# Designing a helical minibinder against a DUF982 protein

Our target was a DUF982 domain-containing protein from Ciceribacter, possibly just one domain of it. The site was a largely helical surface, with small hydrophobic side chains set among charged and polar ones and loops at its edges.

The target sequence: MEDHMNELHITWCKPVIIRLPSGLTRRFDGPYEAKDFLENEWPLRRGRHRDNASRQCEAALKRIGSAEIAREAFIAAAIEADCYDTGEIAAAA

The starting binder, 71 residues long: DDYYYDEEEIEDQFEDIIYILQFRMWHLWRRLRRNPTAEVAEEVVEEMEEIVETFFEVLSKILKKNKKKKQ

This is the structural model for those sequences.
Amino acid sequence: MEDHMNELHITWCKPVIIRLPSGLTRRFDGPYEAKDFLENEWPLRRGRHRDNASRQCEAALKRIGSAEIAREAFIAAAIEADCYDTGEIAAAA
Amino acid sequence: DDYYYDEEEIEDQFEDIIYILQFRMWHLWRRLRRNPTAEVAEEVVEEMEEIVETFFEVLSKILKKNKKKKQ
């Protein structure tokens, strides 16, 4: 039985859209992709909300924390990194 | 009725969550102040309501998980 499929299956009720400094956007449907991005590709090297989001996403993946809290933590990390724009819709694509 | 809660364990679980939600609430408030239209107000209130609902659901689960009976 593959545990990787279970982690990928955890999804948020609403995705989170991140606008990178390059101008590109990224869509995150759940804590697995969000945690991977926070750890490996995040634009800020340090941040209290980045660290908190990584912890909350990990807790959600282990099923000991709330996926929806992890979503809120990821949004807070994006705001901290100036990568979150609630007024910008992907319709510009 | 003879239950107690481990205060340190509950505080550890809440600190990160409270910090996140406070930050989100203030960000939503500043968004409304920056652009105080009826449309933005509706969006901000809806998001604030969702955050409050999420908080109470999580609080309830944390209290249930950390509930311990006295001997």

Every structure and outcome here was computed, and no experiment backs any claim about binding.

In the starting model, the binder's first helix made most of the contacts. Its D16 met target N52 and R55, its I20 lay against target N52, E72 and A73, and its F23 covered target H49, A76 and I79. Binder R24 formed a salt bridge with target E72. From the second helix, E50 paired with target K14, and V58 touched target I69.

A script chose changes to the binder, and each variant was compared with the running best, initially this design.

## 1. I20Y/H27Y

I20Y/H27Y was far inferior by the score. Binder I20 had nestled against target N52, E72 and A73, and H27 against target I79, but the variant could not be placed reliably. Tyrosine may have been too bulky at 20, though either change could have been responsible.

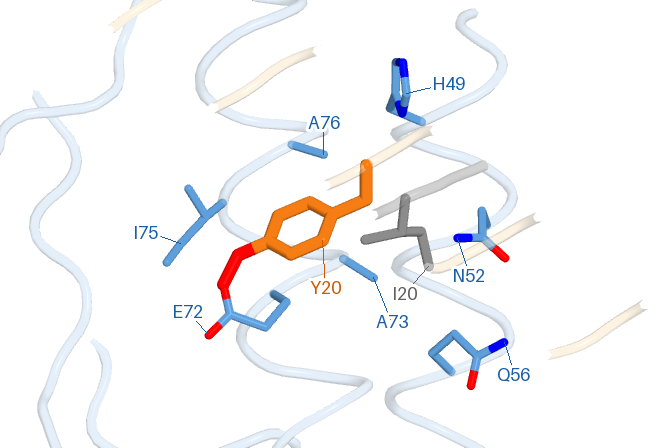
I20Y near target N52, E72 and A73, with the old side chain gray, the new one orange and target residues blue. These views use one predicted model apiece and draw its polar contacts as dashes; the discussion ignores those that don't recur across predictions.

## 2. D16E/F23Y

With D16E/F23Y, the score again judged the variant far inferior, and no dependable complex emerged. Glutamate kept the charge that had paired binder D16 with target R55, but lengthened the side chain. Tyrosine added a hydroxyl to the ring that had faced target H49, A76 and I79. The two effects could not be separated.

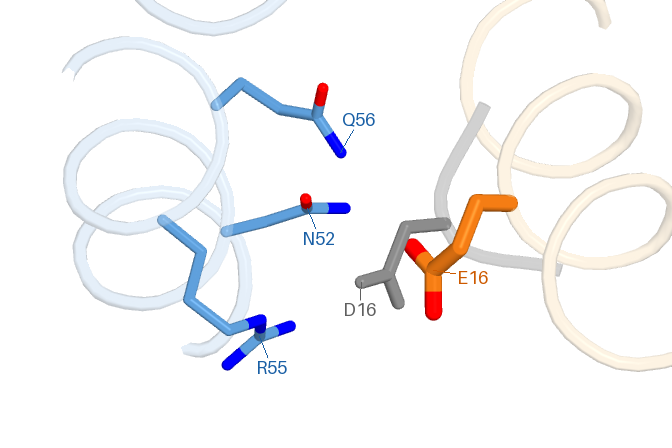
D16E, overlaid on the earlier pose, with target N52, R55 and Q56.

## 3. I20M/I51L

I20M/I51L came out about level with the running best. Methionine kept only target E72 of isoleucine's three partners, while binder L51 settled against that same glutamate, which I51 had merely grazed. Binder D16 lost its backbone hydrogen bond to target N52 but gained a salt bridge with target R48. Gains and losses may have cancelled, and the starting design stayed.

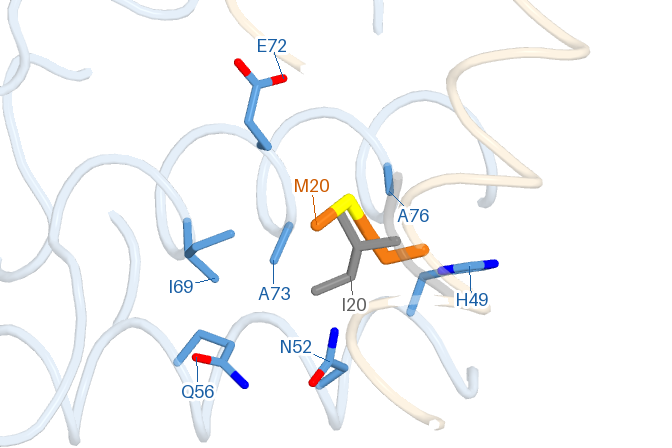
I20M with target N52, E72 and A73.

## 4. I20F/H27L

The score put I20F/H27L far below the running best, and the binder's position was left uncertain. A second aromatic residue had now fared badly at 20, suggesting limited room near target E72 and A73. Both variants, however, had also replaced binder H27, a partner of target I79.

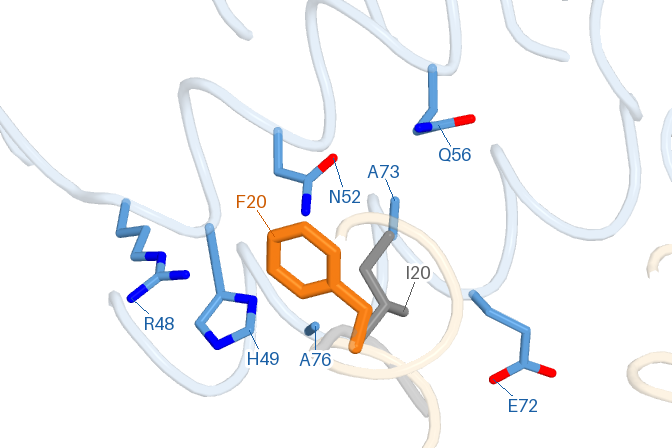
I20F, overlaid on the earlier pose, with target N52, E72 and A73.

## 5. D16Y/F23H

D16Y/F23H proved far inferior by the score, with no trustworthy model of the complex. Tyrosine removed the charge that had met target R55, and histidine put a smaller, more polar ring where phenylalanine had covered target A76 and I79. Either loss could have mattered.

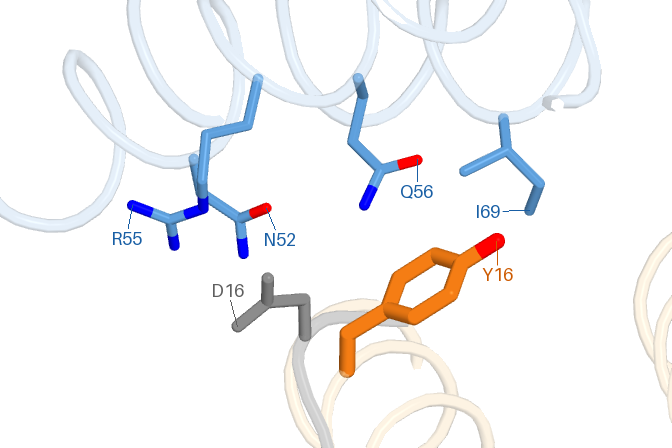
D16Y, overlaid on the earlier pose, with target N52, R55 and Q56.

## 6. F23V/R24H

For F23V/R24H, the result was far inferior, and the docking was unreliable. Valine has much less reach than the ring that had spanned target H49, A76 and I79. Histidine, short and mostly neutral, was unlikely to preserve arginine's salt bridge with target E72.

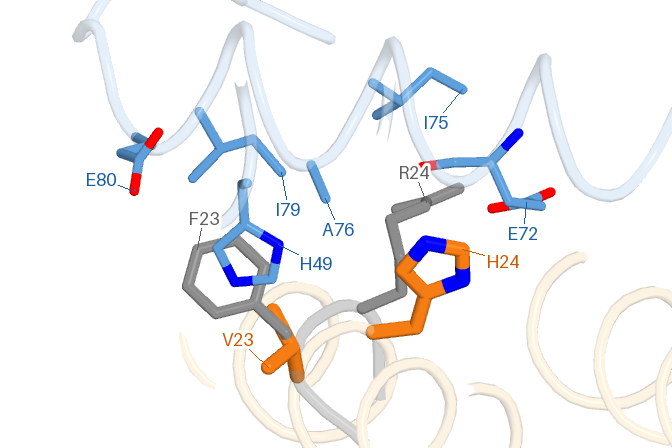
F23V and R24H, overlaid on the earlier pose, with target H49, E72, I75, A76 and I79.

## 7. I17Y/Y19H

I17Y/Y19H roughly tied with the running best. Binder Y17 touched target I69 as isoleucine had, whereas H19 lost tyrosine's contacts with target R48 and H49. The pose shifted, drawing binder D16 and I20 off target N52, while binder E47 gained a hydrogen bond to target Y84. Both positions appeared fairly tolerant, but neither change was kept.

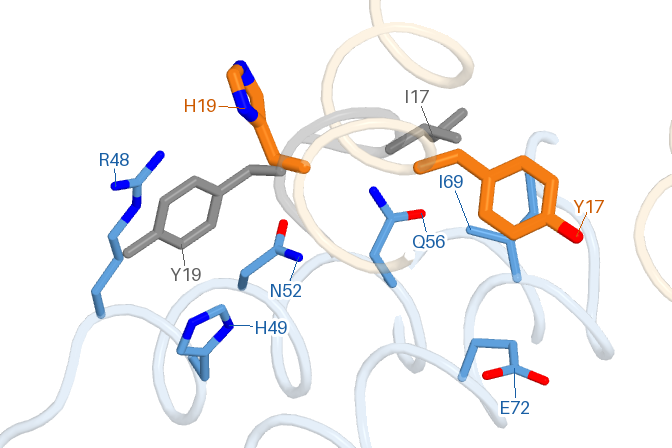
I17Y and Y19H with target R48, H49 and I69.

## 8. F23L/I51V

By the score, F23L/I51V was far inferior, and it yielded no convincing placement. Binder I51 had only brushed target E72, so suspicion fell more on the loss of the ring over target H49, A76 and I79. Hydrophobicity alone may not have sufficed at 23, although valine could also have disturbed the second helix.

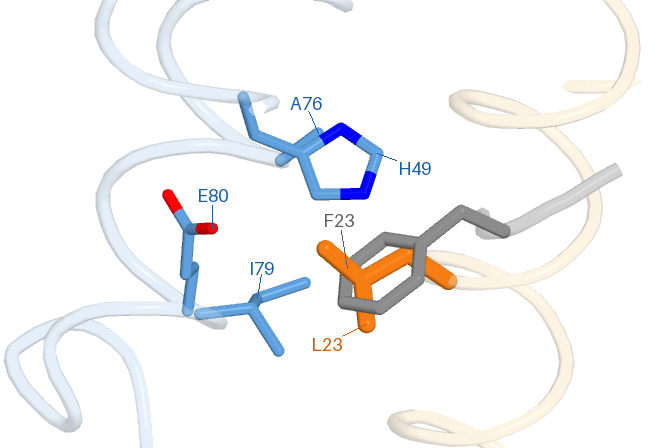
F23L with target H49, A76 and I79.

## 9. D16P/I20E

The pair D16P/I20E was also far inferior, leaving the binding mode unresolved. Proline tends to disrupt a helix, and it removed the charge facing target R55. Glutamate at 20 put a negative charge where isoleucine had touched target E72, inviting repulsion. Both were plausible causes.

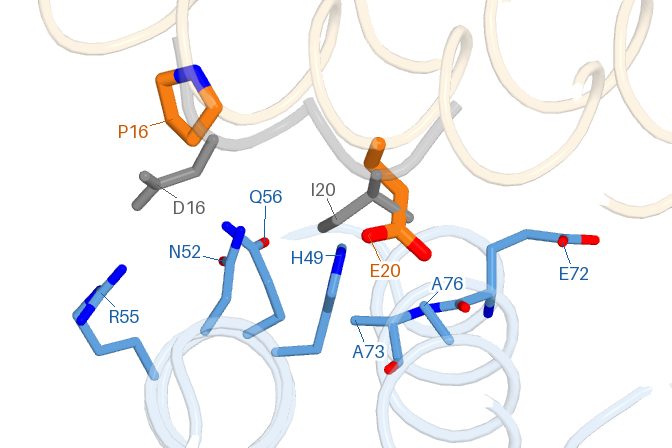
D16P and I20E, overlaid on the earlier pose, with target N52, R55, E72 and A73.

## 10. F23N/V58I

F23N/V58I scored as far inferior, without a credible complex. Adding one carbon to binder V58, beside target I69, was chemically modest. Putting a small polar amide over target A76 and I79 was more drastic, making F23N the likelier, though unproven, cause.

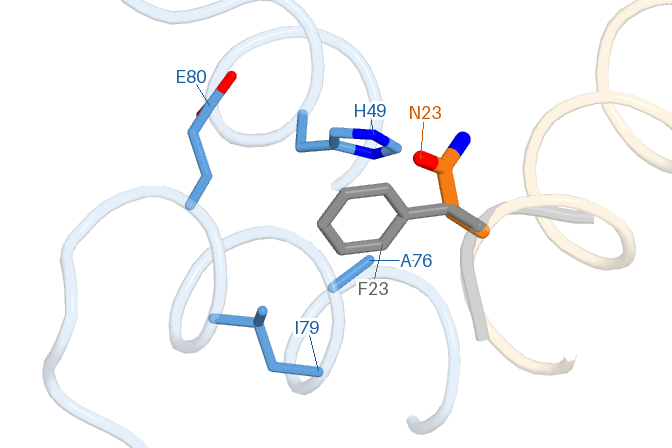
F23N, overlaid on the earlier pose, with target H49, A76 and I79.

## 11. D16N/L21Y

D16N/L21Y was inferior by the score. Binder N16 still hydrogen-bonded to target N52, but the neutral amide lost aspartate's salt bridge with target R55. Neither leucine nor tyrosine at 21 touched the target consistently, so the missing charge offered the more direct explanation.

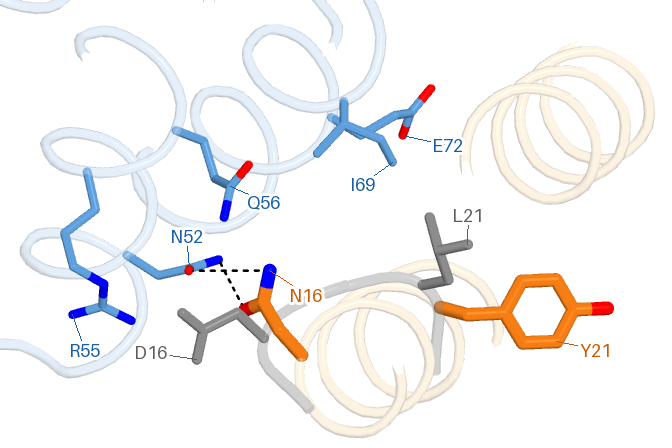
D16N and L21Y with target N52, R55, I69 and E72.

## 12. Y5F/I20L

Y5F/I20L was superior by the score and became the running best. Binder position 5, in a loop, made no lasting target contact before or after. Leucine at 20 kept target E72 and A73 but let go of N52, and the pose shifted. Binder D16 traded target N52 and R55 for a hydrogen bond to Q56, binder I17 reached target E72, and binder R24 came near the like-charged target R71.

Leucine branches farther from the backbone than isoleucine and suits helices well, which may have allowed a better seating. Its effect was not isolated from Y5F, and both were carried forward.

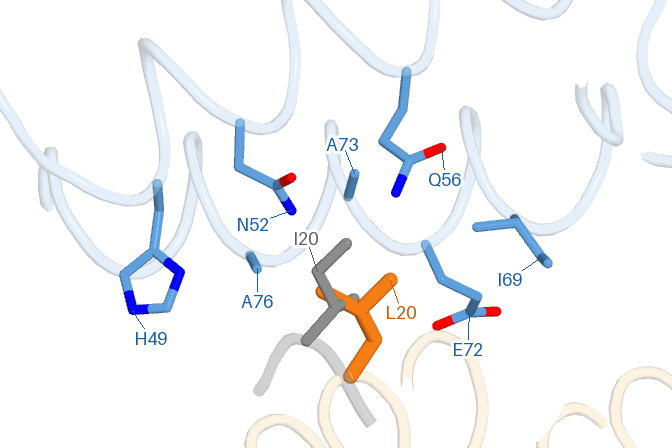
I20L with target N52, Q56, E72 and A73.

## 13. L20V/E53D

Against the new running best, L20V/E53D was inferior. Valine still touched target E72 and A73, but the pose shifted: binder D16 returned from target Q56 to N52 and R55, and binder I17 and L21 left target E72. Shortening binder E53 also cost its salt bridge with target K14. Both side chains may have been too short to maintain the previous arrangement.

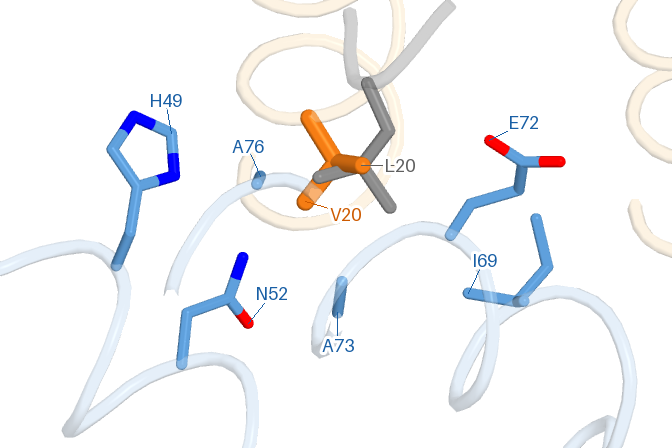
L20V with target N52, E72 and A73.

## 14. R24H/V58F

The score rated R24H/V58F inferior. Binder R24 had formed a salt bridge with target E72 and a hydrogen bond with target Y84. Histidine lost both, although it hydrogen-bonded to the backbone of E72, touched target I75 and A76, and escaped the nearby charge of target R71. Binder F58 kept valine's contact with target I69. The pose moved, and D16 lost target Q56. Arginine's reach and charge were probably useful, though the bulk of F58 may also have mattered.

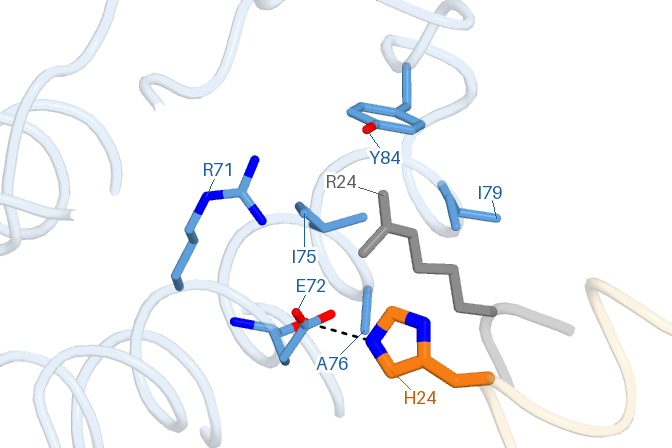
R24H with target R71, E72, I75, A76 and Y84.

## 15. F23Y/E50D

F23Y/E50D emerged superior by the score, and both changes joined the running best. Tyrosine preserved the ring's contacts with target H49, A76 and I79. Binder D50 kept salt bridges with target K14 and R71, though it no longer lay against K14 and sat near the like charge of target E72. Elsewhere, binder R24 reached target I79, and binder R31 paired with target D85.

These new contacts may have helped, but neither change could take sole credit. F23Y had also appeared in variant 2, so that poor result probably reflected D16E or the earlier background.

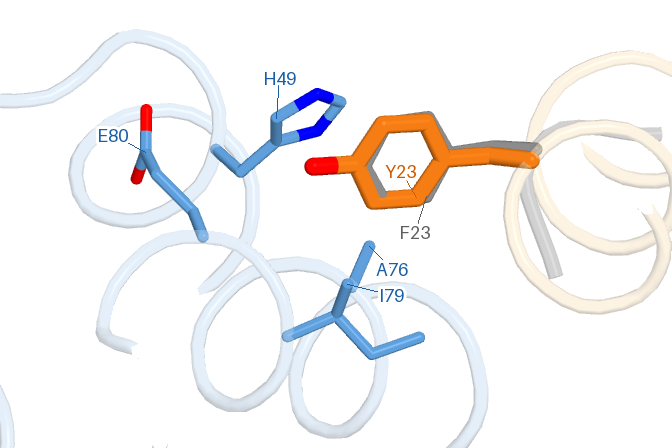
F23Y with target H49, A76, I79 and E80.

## 16. E57R/K61E

With E57R/K61E, the design was superior by the score and became the running best. Binder E57 had sat near target E68, acid against acid. Arginine turned that repulsion into a salt bridge and also lay against target C13. Binder E61 hydrogen-bonded to target S66, where lysine had found no regular partner. Together, these gains seem to have outweighed R57's closeness to target R71 and the loss of the bridge from binder R31 to target D85.

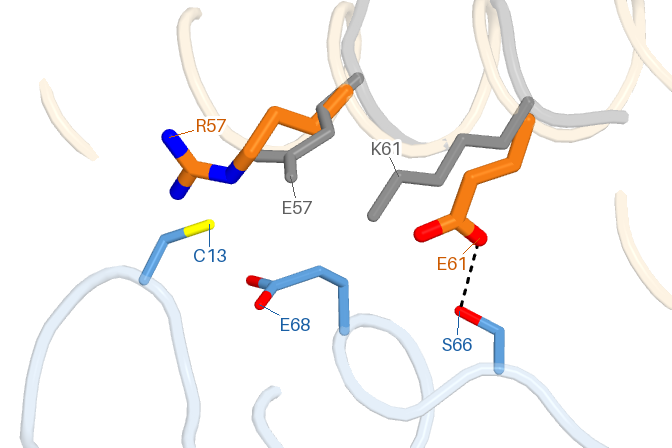
E57R and K61E with target C13, S66 and E68.

## 17. L20I/E47S

L20I/E47S was far inferior by the score and was discarded. Serine lost the hydrogen bond and close contact that binder E47 had made with target Y84. Isoleucine at 20 regained target N52, and the pose shifted. Binder D16 swapped target Q56 for R55, and binder Q13 and I17 lost target I69 and E72, respectively. This echoed variant 13 and suggested that leucine supported the preferred seating, but the loss at Y84 could have contributed heavily.

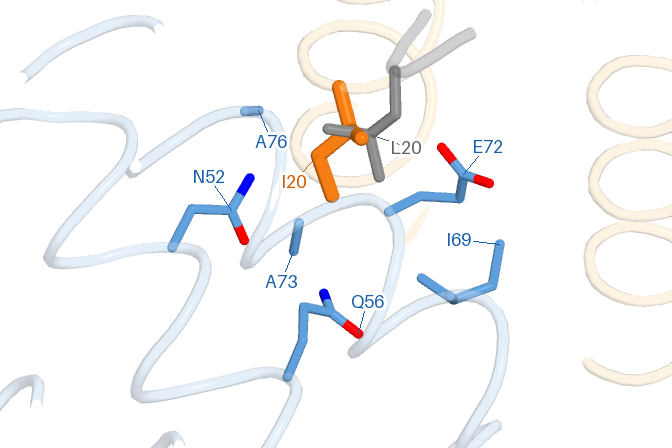
L20I with target N52, Q56, E72 and A73.

## The overall best design

Variant 16 was the overall best, carrying Y5F/I20L/F23Y/E50D/E57R/K61E. It was far superior to the starting design by the score, and its interface was predicted with confidence.

Its sequence: DDYYFDEEEIEDQFEDIIYLLQYRMWHLWRRLRRNPTAEVAEEVVEEMEDIVETFFRVLSEILKKNKKKKQ

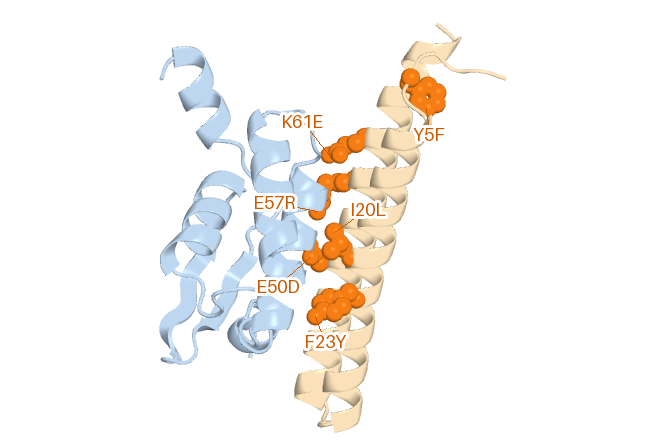
The final complex, with the target pale blue, the binder pale orange and side chains that differ from the start as orange spheres.

## What this target wants

On the binder's first helix, the predictions favored a medium-sized aliphatic residue at 20, preferably leucine, against target E72 and A73. At 23 they favored phenylalanine or tyrosine over target H49, A76 and I79. They also favored keeping aspartate at 16, finally beside target Q56, and arginine at 24, reaching target E72 and Y84.

On the second helix, the favored pattern was complementary charge and hydrogen bonding. Binder D50 met target K14 and R71, binder E53 also met K14, and binder R57 met target E68. Glutamates at 47 and 61 reached target Y84 and S66.

The predictions argued against aromatic or acidic residues at 20, smaller side chains at 23, replacing D16 or R24, shortening E47 or E53, and leaving an acid opposite target E68. Because every variant carried two changes, each of these preferences remained an inference from paired results.